# Changing a minibinder against a bacterial SDR oxidoreductase

The target is a bacterial oxidoreductase of the short-chain dehydrogenase/reductase (SDR) family. Its binding site combines an exposed strand with neighboring helices and loops, where an 81-residue minibinder places its first helix and two strands.

Target: MDFFNIEPENLNKVMNLNYMSAVIPSQAAGRVFAEKRSGVILNISSIAGISPLTRAIGYSSGKAAMNNFTQWLAVHMAQNYSPEIRVNAIAPGFMLTEQNKFLLIEKDTGKMTERGKKIIGFVPMARLGNPAEITGAALWLVSDQASFVTGAVVPVDGGFTAYSGV

Starting binder: MERFKKAFEIIQEVLDKFSKYIESNTTEFVNGEEIAAHISIIILDLKGFSEEEREELAKEIRKELREGLKKYLDNLTVVIN

Backbone model:
Amino acid sequence: MDFFNIEPENLNKVMNLNYMSAVIPSQAAGRVFAEKRSGVILNISSIAGISPLTRAIGYSSGKAAMNNFTQWLAVHMAQNYSPEIRVNAIAPGFMLTEQNKFLLIEKDTGKMTERGKKIIGFVPMARLGNPAEITGAALWLVSDQASFVTGAVVPVDGGFTAYSGV
Amino acid sequence: MERFKKAFEIIQEVLDKFSKYIESNTTEFVNGEEIAAHISIIILDLKGFSEEEREELAKEIRKELREGLKKYLDNLTVVIN
């Protein structure tokens, strides 16, 4: 991707999808929750919204906007409607899937790729996560065990966003 | 909580299955008297991919999400661009 030749309309499309896809359903759910005086919203964000990923400006920016919106809405609903309305986000890190195994393992040798070594070097837990490892945080945040948690953006990233590289 | 767990797992599986076609996605879950999800997807601008092929792909993704989630969610919205 060449930054100087990004079509603004394509950038706007990605920004809108990642941001407005949280705003619009939150308006609908929020109306119900305001009347019922309880409810939980959970947004699936990304570590890209906390610390930008290269070559993904629209995605990274959109997820950052979603994180801020999560915090804003959490405060707004608690102050103006009910403290029993909670709004949080999960920010997944690098997850190992069948579609991205090639980033870590060379097909012919079974050895770790140089890209895999680089990625793992920035993940303190020294591996990619399993998508199933996001589930626990999601279940916690939507449950009554998170009754005092609102406005949180919770990374599930093996320490990636906490780490300075040293 | 079992319904939410299954829904979350199914969404992850479907998004992974089609990940080579997906530029970006987001999910919002709503939990209250009803359990609902809003899923938004941008399909990659693939070279040689016709408007009809994009529509058929969108239909397939929407179908898998809808069929997989109908037992676990009270409401599902899928927006694909």
């Amino acid at each position: 991707m060449d930054f100087f030749n990004i079509e603004p309309e394509n950038l706007n499309k990605v920004m809108n999808l990642n941001y407005m896809s949280a705003v619009i359903p939150s308006q609908a759910a929020g109306r119900v929750f305001a009347e019922k005086r309880s409810g939980v919203i959970l947004n699936i964000s990304s570590i890209a919204g906390i610390s930008p990923l290269t070559r993904a400006i629209g995605y990274s920016s959109g997820k950052a906007a979603m994180n801020n919106f999560t915090q804003w809405l959490a405060v707004h609903m608690a102050q103006n409607y009910s403290p029993e309305i909670r709004v949080n986000a999960i920010a997944p890190g690098f997850m190992l899937t069948e579609q991205n195994k090639f980033l870590l393992i060379e097909k012919d040798t079974g050895k770790m790729t140089e890209r895999g070594k680089k990625i793992i070097g920035f993940v303190p837990m020294a591996r990619l996560g399993n998508p199933a490892e996001i589930t626990g945080a999601a279940l916690w945040l939507v449950s009554d065990q998170a009754s005092f948690v609102t406005g949180a953006v919770v990374p599930v990233d093996g320490g990636f966003t906490a780490y300075s590289g040293v | 909580m079992e319904r939410f767990k299954k829904a979350f797992e199914i969404i992850q599986e479907v998004l992974d299955k089609f990940s080579k076609y997906i530029e970006s996605n987001t999910t919002e879950f709503v939990n209250g008297e009803e359990i609902a999800a809003h899923i938004s997807i941008i399909i990659l601008d693939l070279k040689g991919f016709s408007e009809e092929e994009r529509e058929e792909l969108a239909k397939e993704i929407r179908k898998e999400l809808r069929e997989g989630l109908k037992k676990y969610l009270d409401n599902l919205t899928v927006v694909i661009n």

Every structure and binding outcome here is predicted, and none is measured. Each step changes the parent sequence, meaning the best binder so far. Changes always refer to binder residues, and they come in groups, so individual effects are inferences.

## Step 1: E9D+N31R

E9 grazes target T135, while N31 hydrogen-bonds to the backbone of target V40 and V142.

The binder with E9D+N31R is predicted to underperform the parent sequence badly. No reliable pose emerges. Arginine may fit poorly in this arrangement of the strand, though E9D could also contribute.

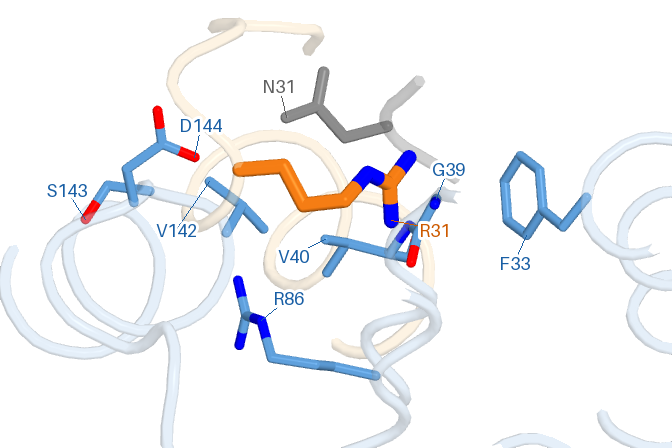
N31R on the parent's pose near target V40 and V142, with the old side chain gray, the new one orange and target residues blue. Each close-up shows one of several predicted models, with close polar atoms joined by dashes; the text goes by what most predictions agree on, which may be fewer bonds.

## Step 2: K5E+F8H+D16E

In the first helix, K5 rests on target L139, F8 covers target I134, T135 and A138, and D16 hydrogen-bonds to target T97.

This variant is expected to bind much worse, and its placement is uncertain. Polar histidine may be a poor substitute for phenylalanine on this largely hydrophobic patch.

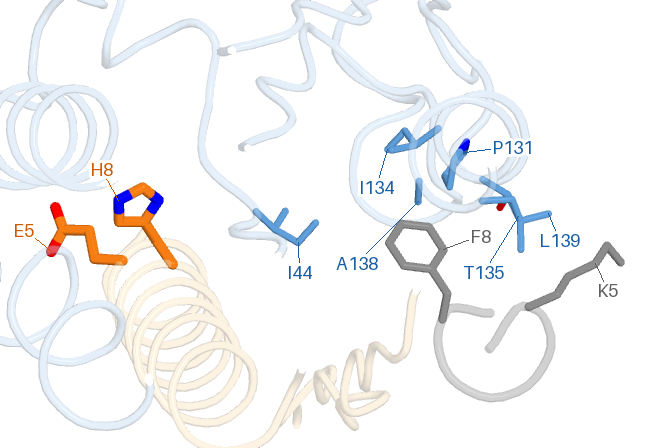
F8H and K5E on the parent's pose, near target I134, A138 and L139.

## Step 3: K17Q+F29Y+V30M

K17 brushes target Q99. F29 pairs with the backbone of target L42 and leans on L42 and I44, while V30 meets target A29 and F33.

Here's the takeaway: predicted binding deteriorates sharply. With no dependable pose, we can only suspect that the added hydroxyl or longer methionine disturbs the strand's packing.

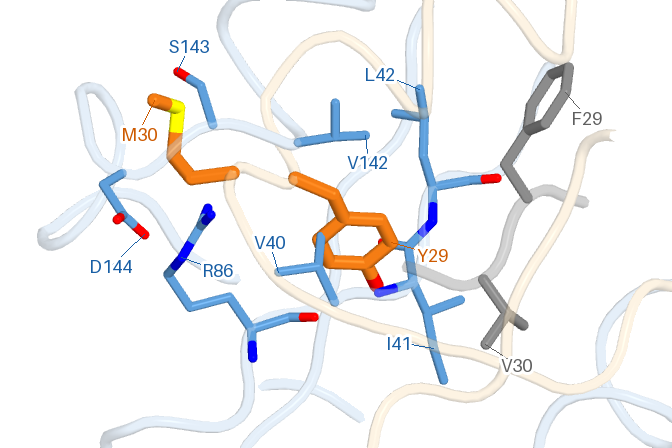
F29Y and V30M on the parent's pose, near target V40, I41 and L42.

## Step 4: F4V+S24A

F4 lies against target A138, L139 and V142. S24 hydrogen-bonds to target N18 and touches Y59.

The binder with F4V+S24A outbinds the parent sequence in the prediction and becomes the new parent. Yet V4 keeps only target L139, and A24 merely skims target L17.

The wider contacts show the first strand slipping by one residue. Binder T26, E28 and V30 now pair with target I44, L42 and V40, replacing T27, F29 and N31. Binder F29 turns toward target P25, A29, F33 and I41. This new alignment, or register, may explain the gain by giving the ring a broad hydrophobic seat.

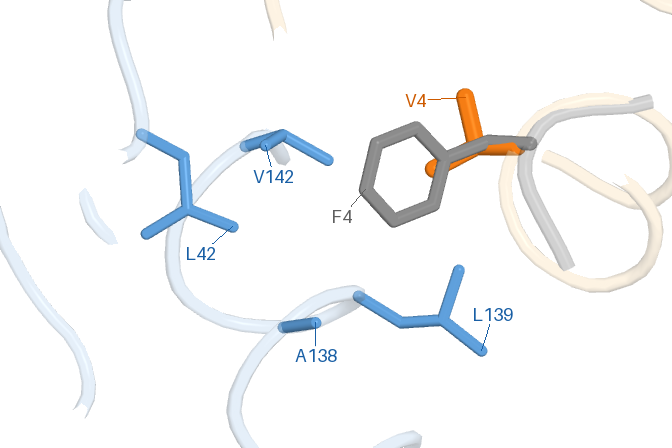
F4V beside target A138, L139 and V142.

## Step 5: S19G+N31R

S19 lightly touches target Q99. N31 now sits against target F33 and G39 and hydrogen-bonds to S38.

The S19G+N31R variant is predicted to bind worse. G19 still grazes Q99, but the pose shifts. R31 pairs with target V40 and forms a salt bridge with D144, close to the like-charged R86. The strand is back in its original register, which may cost more than the salt bridge earns. Glycine may also loosen the helix.

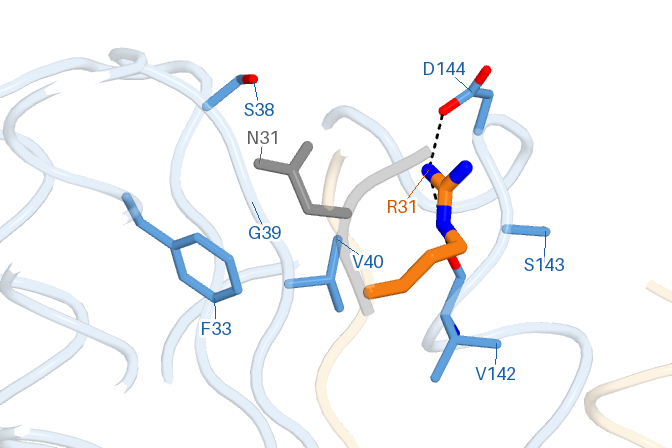
N31R among target F33, V40 and D144.

## Step 6: Q12F+E23V+T26S

Q12 hydrogen-bonds to the backbone of target P131, E23 skims target V14 and L17, and T26 pairs with and rests on target I44.

The takeaway: modelled binding deteriorates. F12 reaches target I134 and V23 meets L17, while S26 keeps only its backbone pairing. The new hydrophobic contacts apparently fail to repay the lost hydrogen bond and threonine packing.

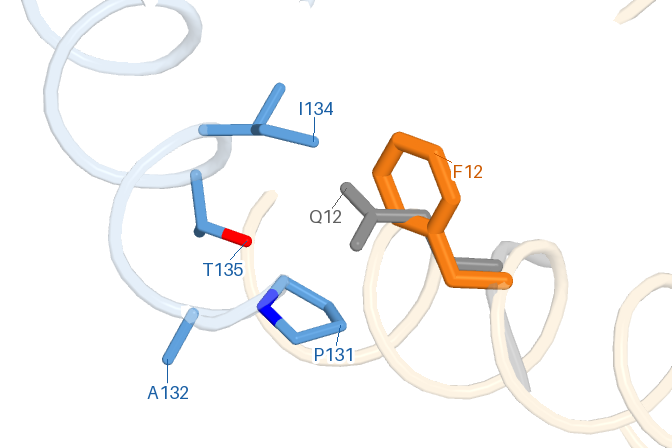
Q12F near target P131 and I134.

## Step 7: F8Y+S40Y

F8 nestles among target I44, I134, T135 and A138. S40, on the second strand, hydrogen-bonds to target S21.

The binder with F8Y+S40Y is expected to fall far short of the parent sequence. Y8 loses target I44 and A138, and Y40 trades a hydrogen bond for packing on target L17 and S21. Binder Q12 also loses its hydrogen bond. Either tyrosine may be too large for its space.

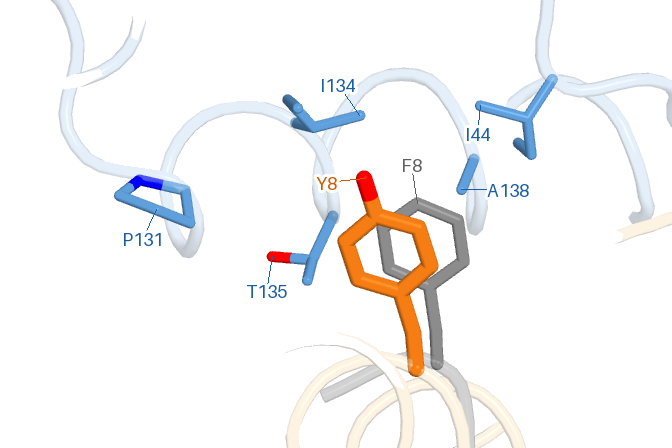
F8Y among target I44, I134, T135 and A138.

## Step 8: A24S+N31Q+E34D

A24 grazes target L17, N31 hydrogen-bonds to target S38, and E34 forms a salt bridge with target K36.

This variant probably binds worse, by the prediction. S24 recovers target N18 and Y59, Q31 pairs with target V40, and the shorter D34 makes no lasting contact. Again, a return to the original register accompanies a decline, although the lost salt bridge could contribute.

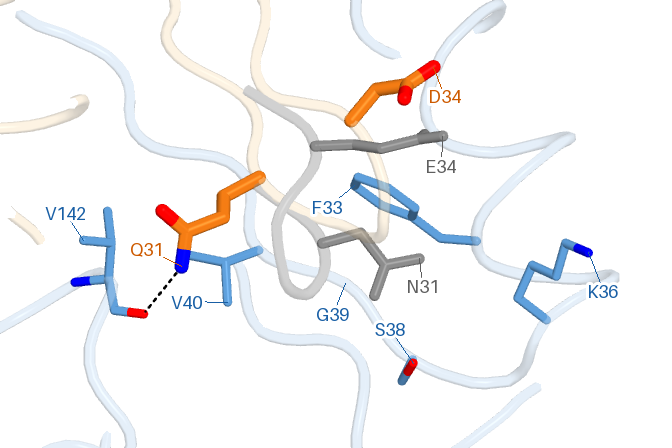
N31Q and E34D near target K36, S38 and V40.

## Step 9: E28K+V30W+I41Y

E28 and V30 pair with target L42 and V40, and V30 also touches target V142. Binder I41 just reaches target L17.

Here's the takeaway: computed binding drops steeply, leaving no convincing pose. Tryptophan may be too bulky for valine's place, but the charge reversal and tyrosine remain suspects.

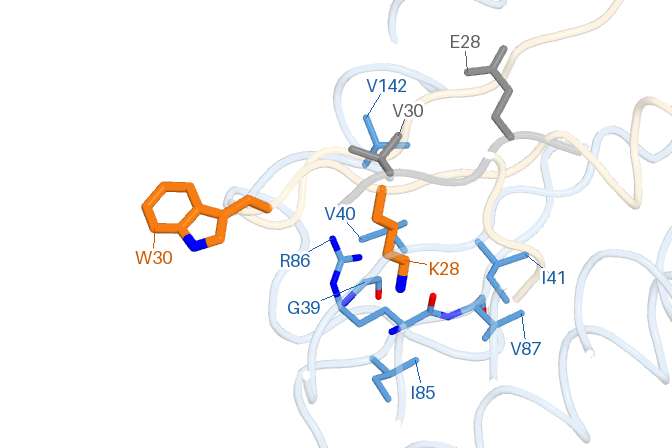
V30W and E28K on the parent's pose, near target V40, I41 and R86.

## Step 10: E28P+E34G

E28 makes backbone hydrogen bonds with target L42, and E34 holds the salt bridge to target K36.

The binder with E28P+E34G is predicted to underperform by a wide margin, and cannot be placed reliably. Proline lacks the backbone NH used in strand pairing, a likely problem here. Glycine also removes the charge facing K36.

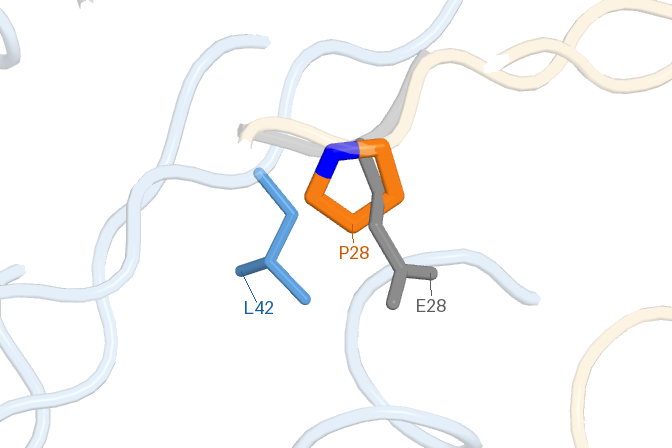
E28P beside target L42.

## Step 11: E23M+T27Y+F29Y

E23 brushes target V14 and L17, T27 hydrogen-bonds to target N43, and F29 contacts target P25, S26, A29, F33 and I41.

This variant is expected to bind far worse, with its pose unresolved. The tyrosines may crowd the interface. F29Y has now accompanied large losses from two parents, though never alone.

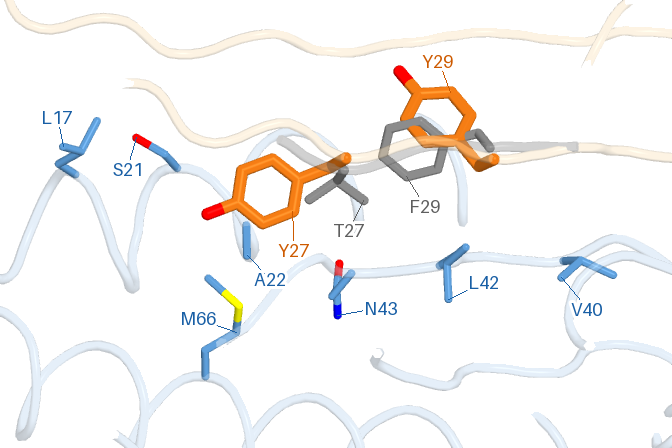
F29Y and T27Y near target S21, L42 and N43.

## Step 12: D16Q+K17R

D16 rests on target T97, and K17 skims target Q99.

The takeaway: predicted binding holds steady, and the parent sequence stays. Both replacements keep those contacts, although binder Q12 loses its hydrogen bond to target P131. This edge seems tolerant of polar substitutions, and that bond appears dispensable.

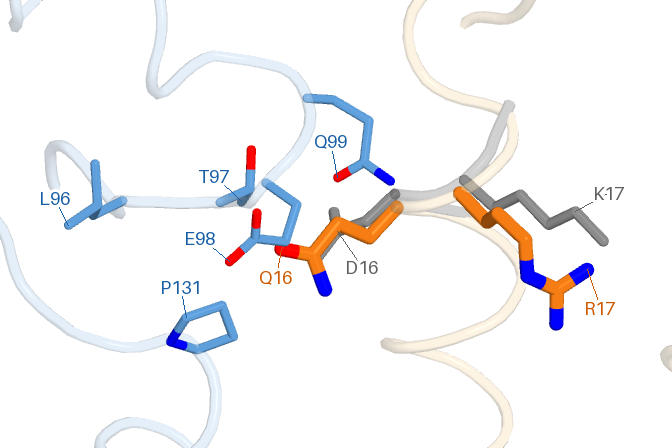
D16Q and K17R beside target T97 and Q99.

## Step 13: A24S+I42L

A24 lightly contacts target L17, while binder I42 lies against target K13 and L17.

The binder with A24S+I42L trails the parent sequence badly in the prediction. No trustworthy pose remains to explain so large an effect. Serine might favor the old register, and leucine suits strands less well than isoleucine.

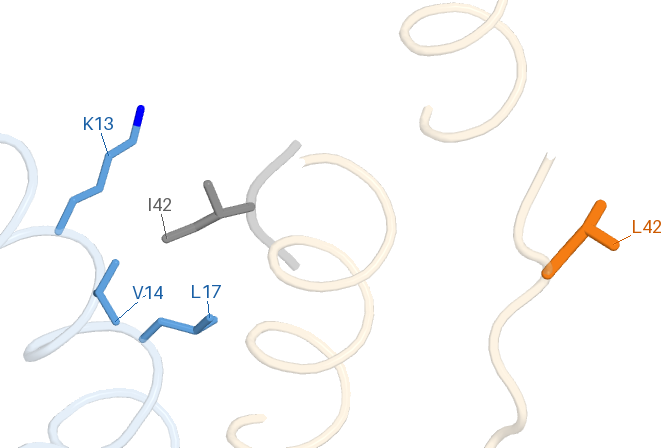
I42L on the parent's pose, near target K13, V14 and L17.

## Step 14: A24I+I42Q

The same two positions change: A24 near target L17, and I42 against target K13 and L17.

The A24I+I42Q variant is predicted to bind worse. I24 only grazes target L17 and N18, Q42 keeps L17 but loses K13, and binder Q12 drops its hydrogen bond. Extra bulk at position 24 seems to buy no useful packing.

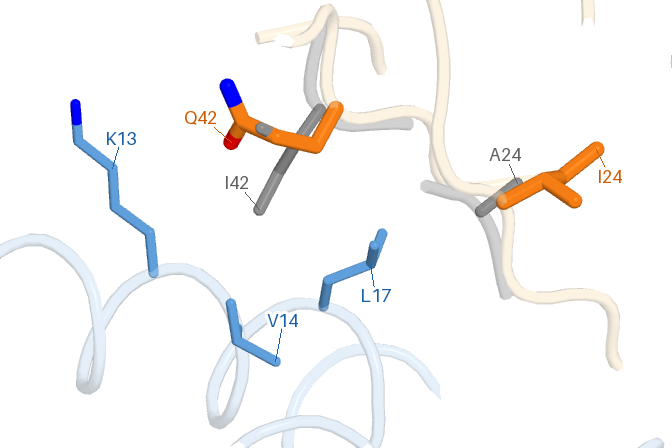
I42Q and A24I near target K13, V14 and L17.

## Step 15: N25H+T27S+I42R

N25 touches target L17 and hydrogen-bonds to K63. T27 hydrogen-bonds to target N43, and I42 sits on target K13 and L17.

Here's the takeaway: modelled binding is about level, so the parent sequence stands. H25 settles against target S21, A22 and M66 and bonds to the I44 backbone. S27 preserves the N43 bond, while R42 makes only glancing contacts. Histidine's gains may offset arginine's losses, or position 42 may matter little.

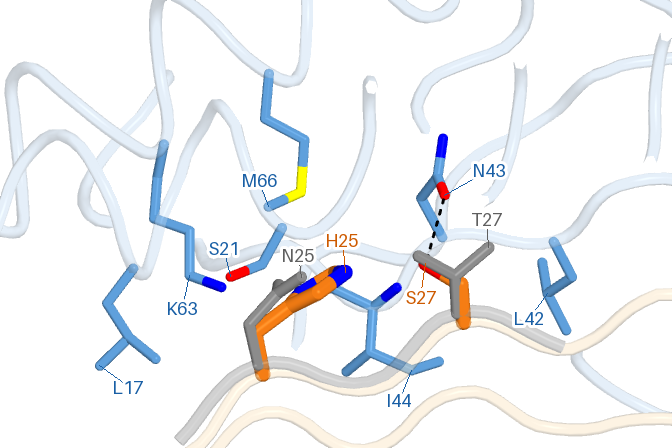
N25H and T27S near target S21, N43, I44 and M66.

## Step 16: K17W+T27I

K17 brushes target Q99, while T27 both touches and hydrogen-bonds to target N43.

The binder with K17W+T27I is predicted to underperform severely. It adopts a different pose in which neither new residue keeps a stable target contact. Isoleucine lacks the hydroxyl that threonine and serine offer N43, a plausible cause, though tryptophan may share responsibility.

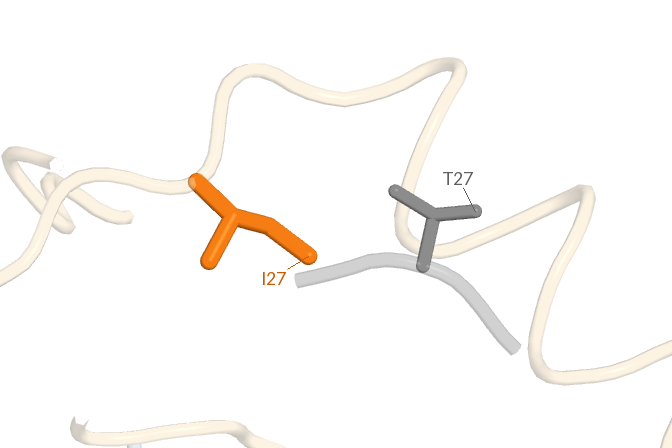
T27I with the old and new binders overlaid, and no target residue close enough to draw.

## Step 17: V4F+E28F+N31R

V4 touches target L139, E28 pairs with target L42, and N31 meets target F33, S38 and G39.

This variant is predicted to bind better, and all three changes are kept. F4 regains target A138 and V142. F28 preserves the backbone pairing and adds hydrophobic packing on target L42 and I44. R31 lies along target F33, K36, S38 and G39, retaining the S38 hydrogen bond, while binder E34 loses its salt bridge.

The phenylalanines plausibly supply the gain. F28 may also hold the newer register, allowing an arginine that accompanied losses in steps 1 and 5.

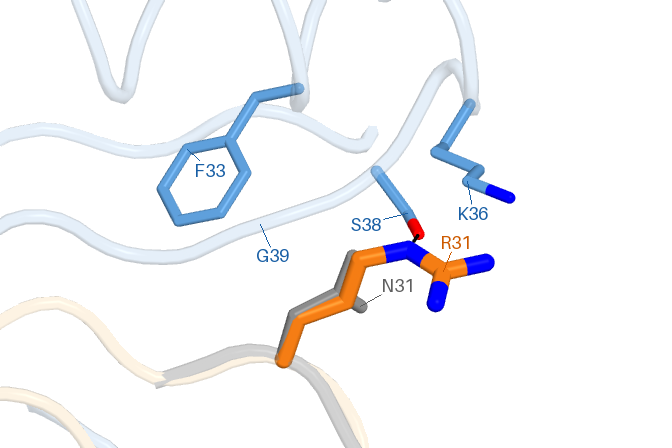
N31R beside target F33, K36, S38 and G39.

## What this target wants

The best design comes from step 17 and differs from the start by S24A+E28F+N31R. Its modelled interface is confident, and its predicted binding is far better than the starting binder's.

Final binder: MERFKKAFEIIQEVLDKFSKYIEANTTFFVRGEEIAAHISIIILDLKGFSEEEREELAKEIRKELREGLKKYLDNLTVVIN

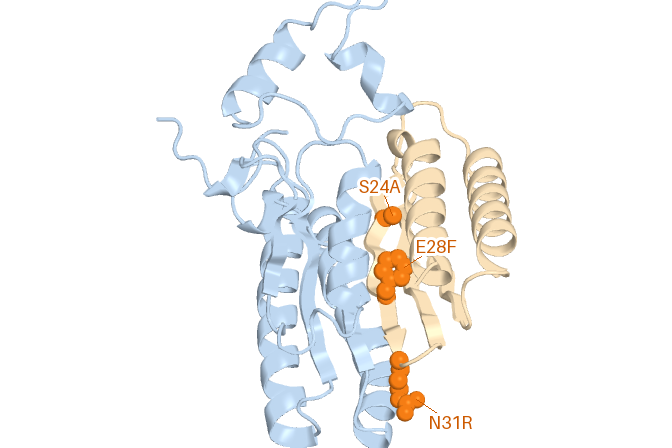
The final complex, with the target pale blue, the binder pale orange and side chains that differ from the start as orange spheres.

The predictions favor a strand whose positions 26, 28 and 30 pair with target I44, L42 and V40. In that register, binder F28 covers target L42 and I44, F29 fills the patch around target P25 and F33, and compact V30 meets target V142. Position 27 seems to need a small hydroxyl side chain for target N43. Alanine is favored at 24, while 25 can be asparagine or histidine.

On the binder's helix, the predictions favor phenylalanine at 8 against target I134 and A138. The best design also has phenylalanine at 4, though valine is workable. Positions 16 and 17 tolerate other polar residues, and arginine at 31 appears to depend on its surroundings.

The changes to avoid, each judged alongside others, are proline in the paired strand, tyrosine or histidine at 8, tyrosine at 29, bulky residues at 27, 30 or 40, and combinations that restore the original register.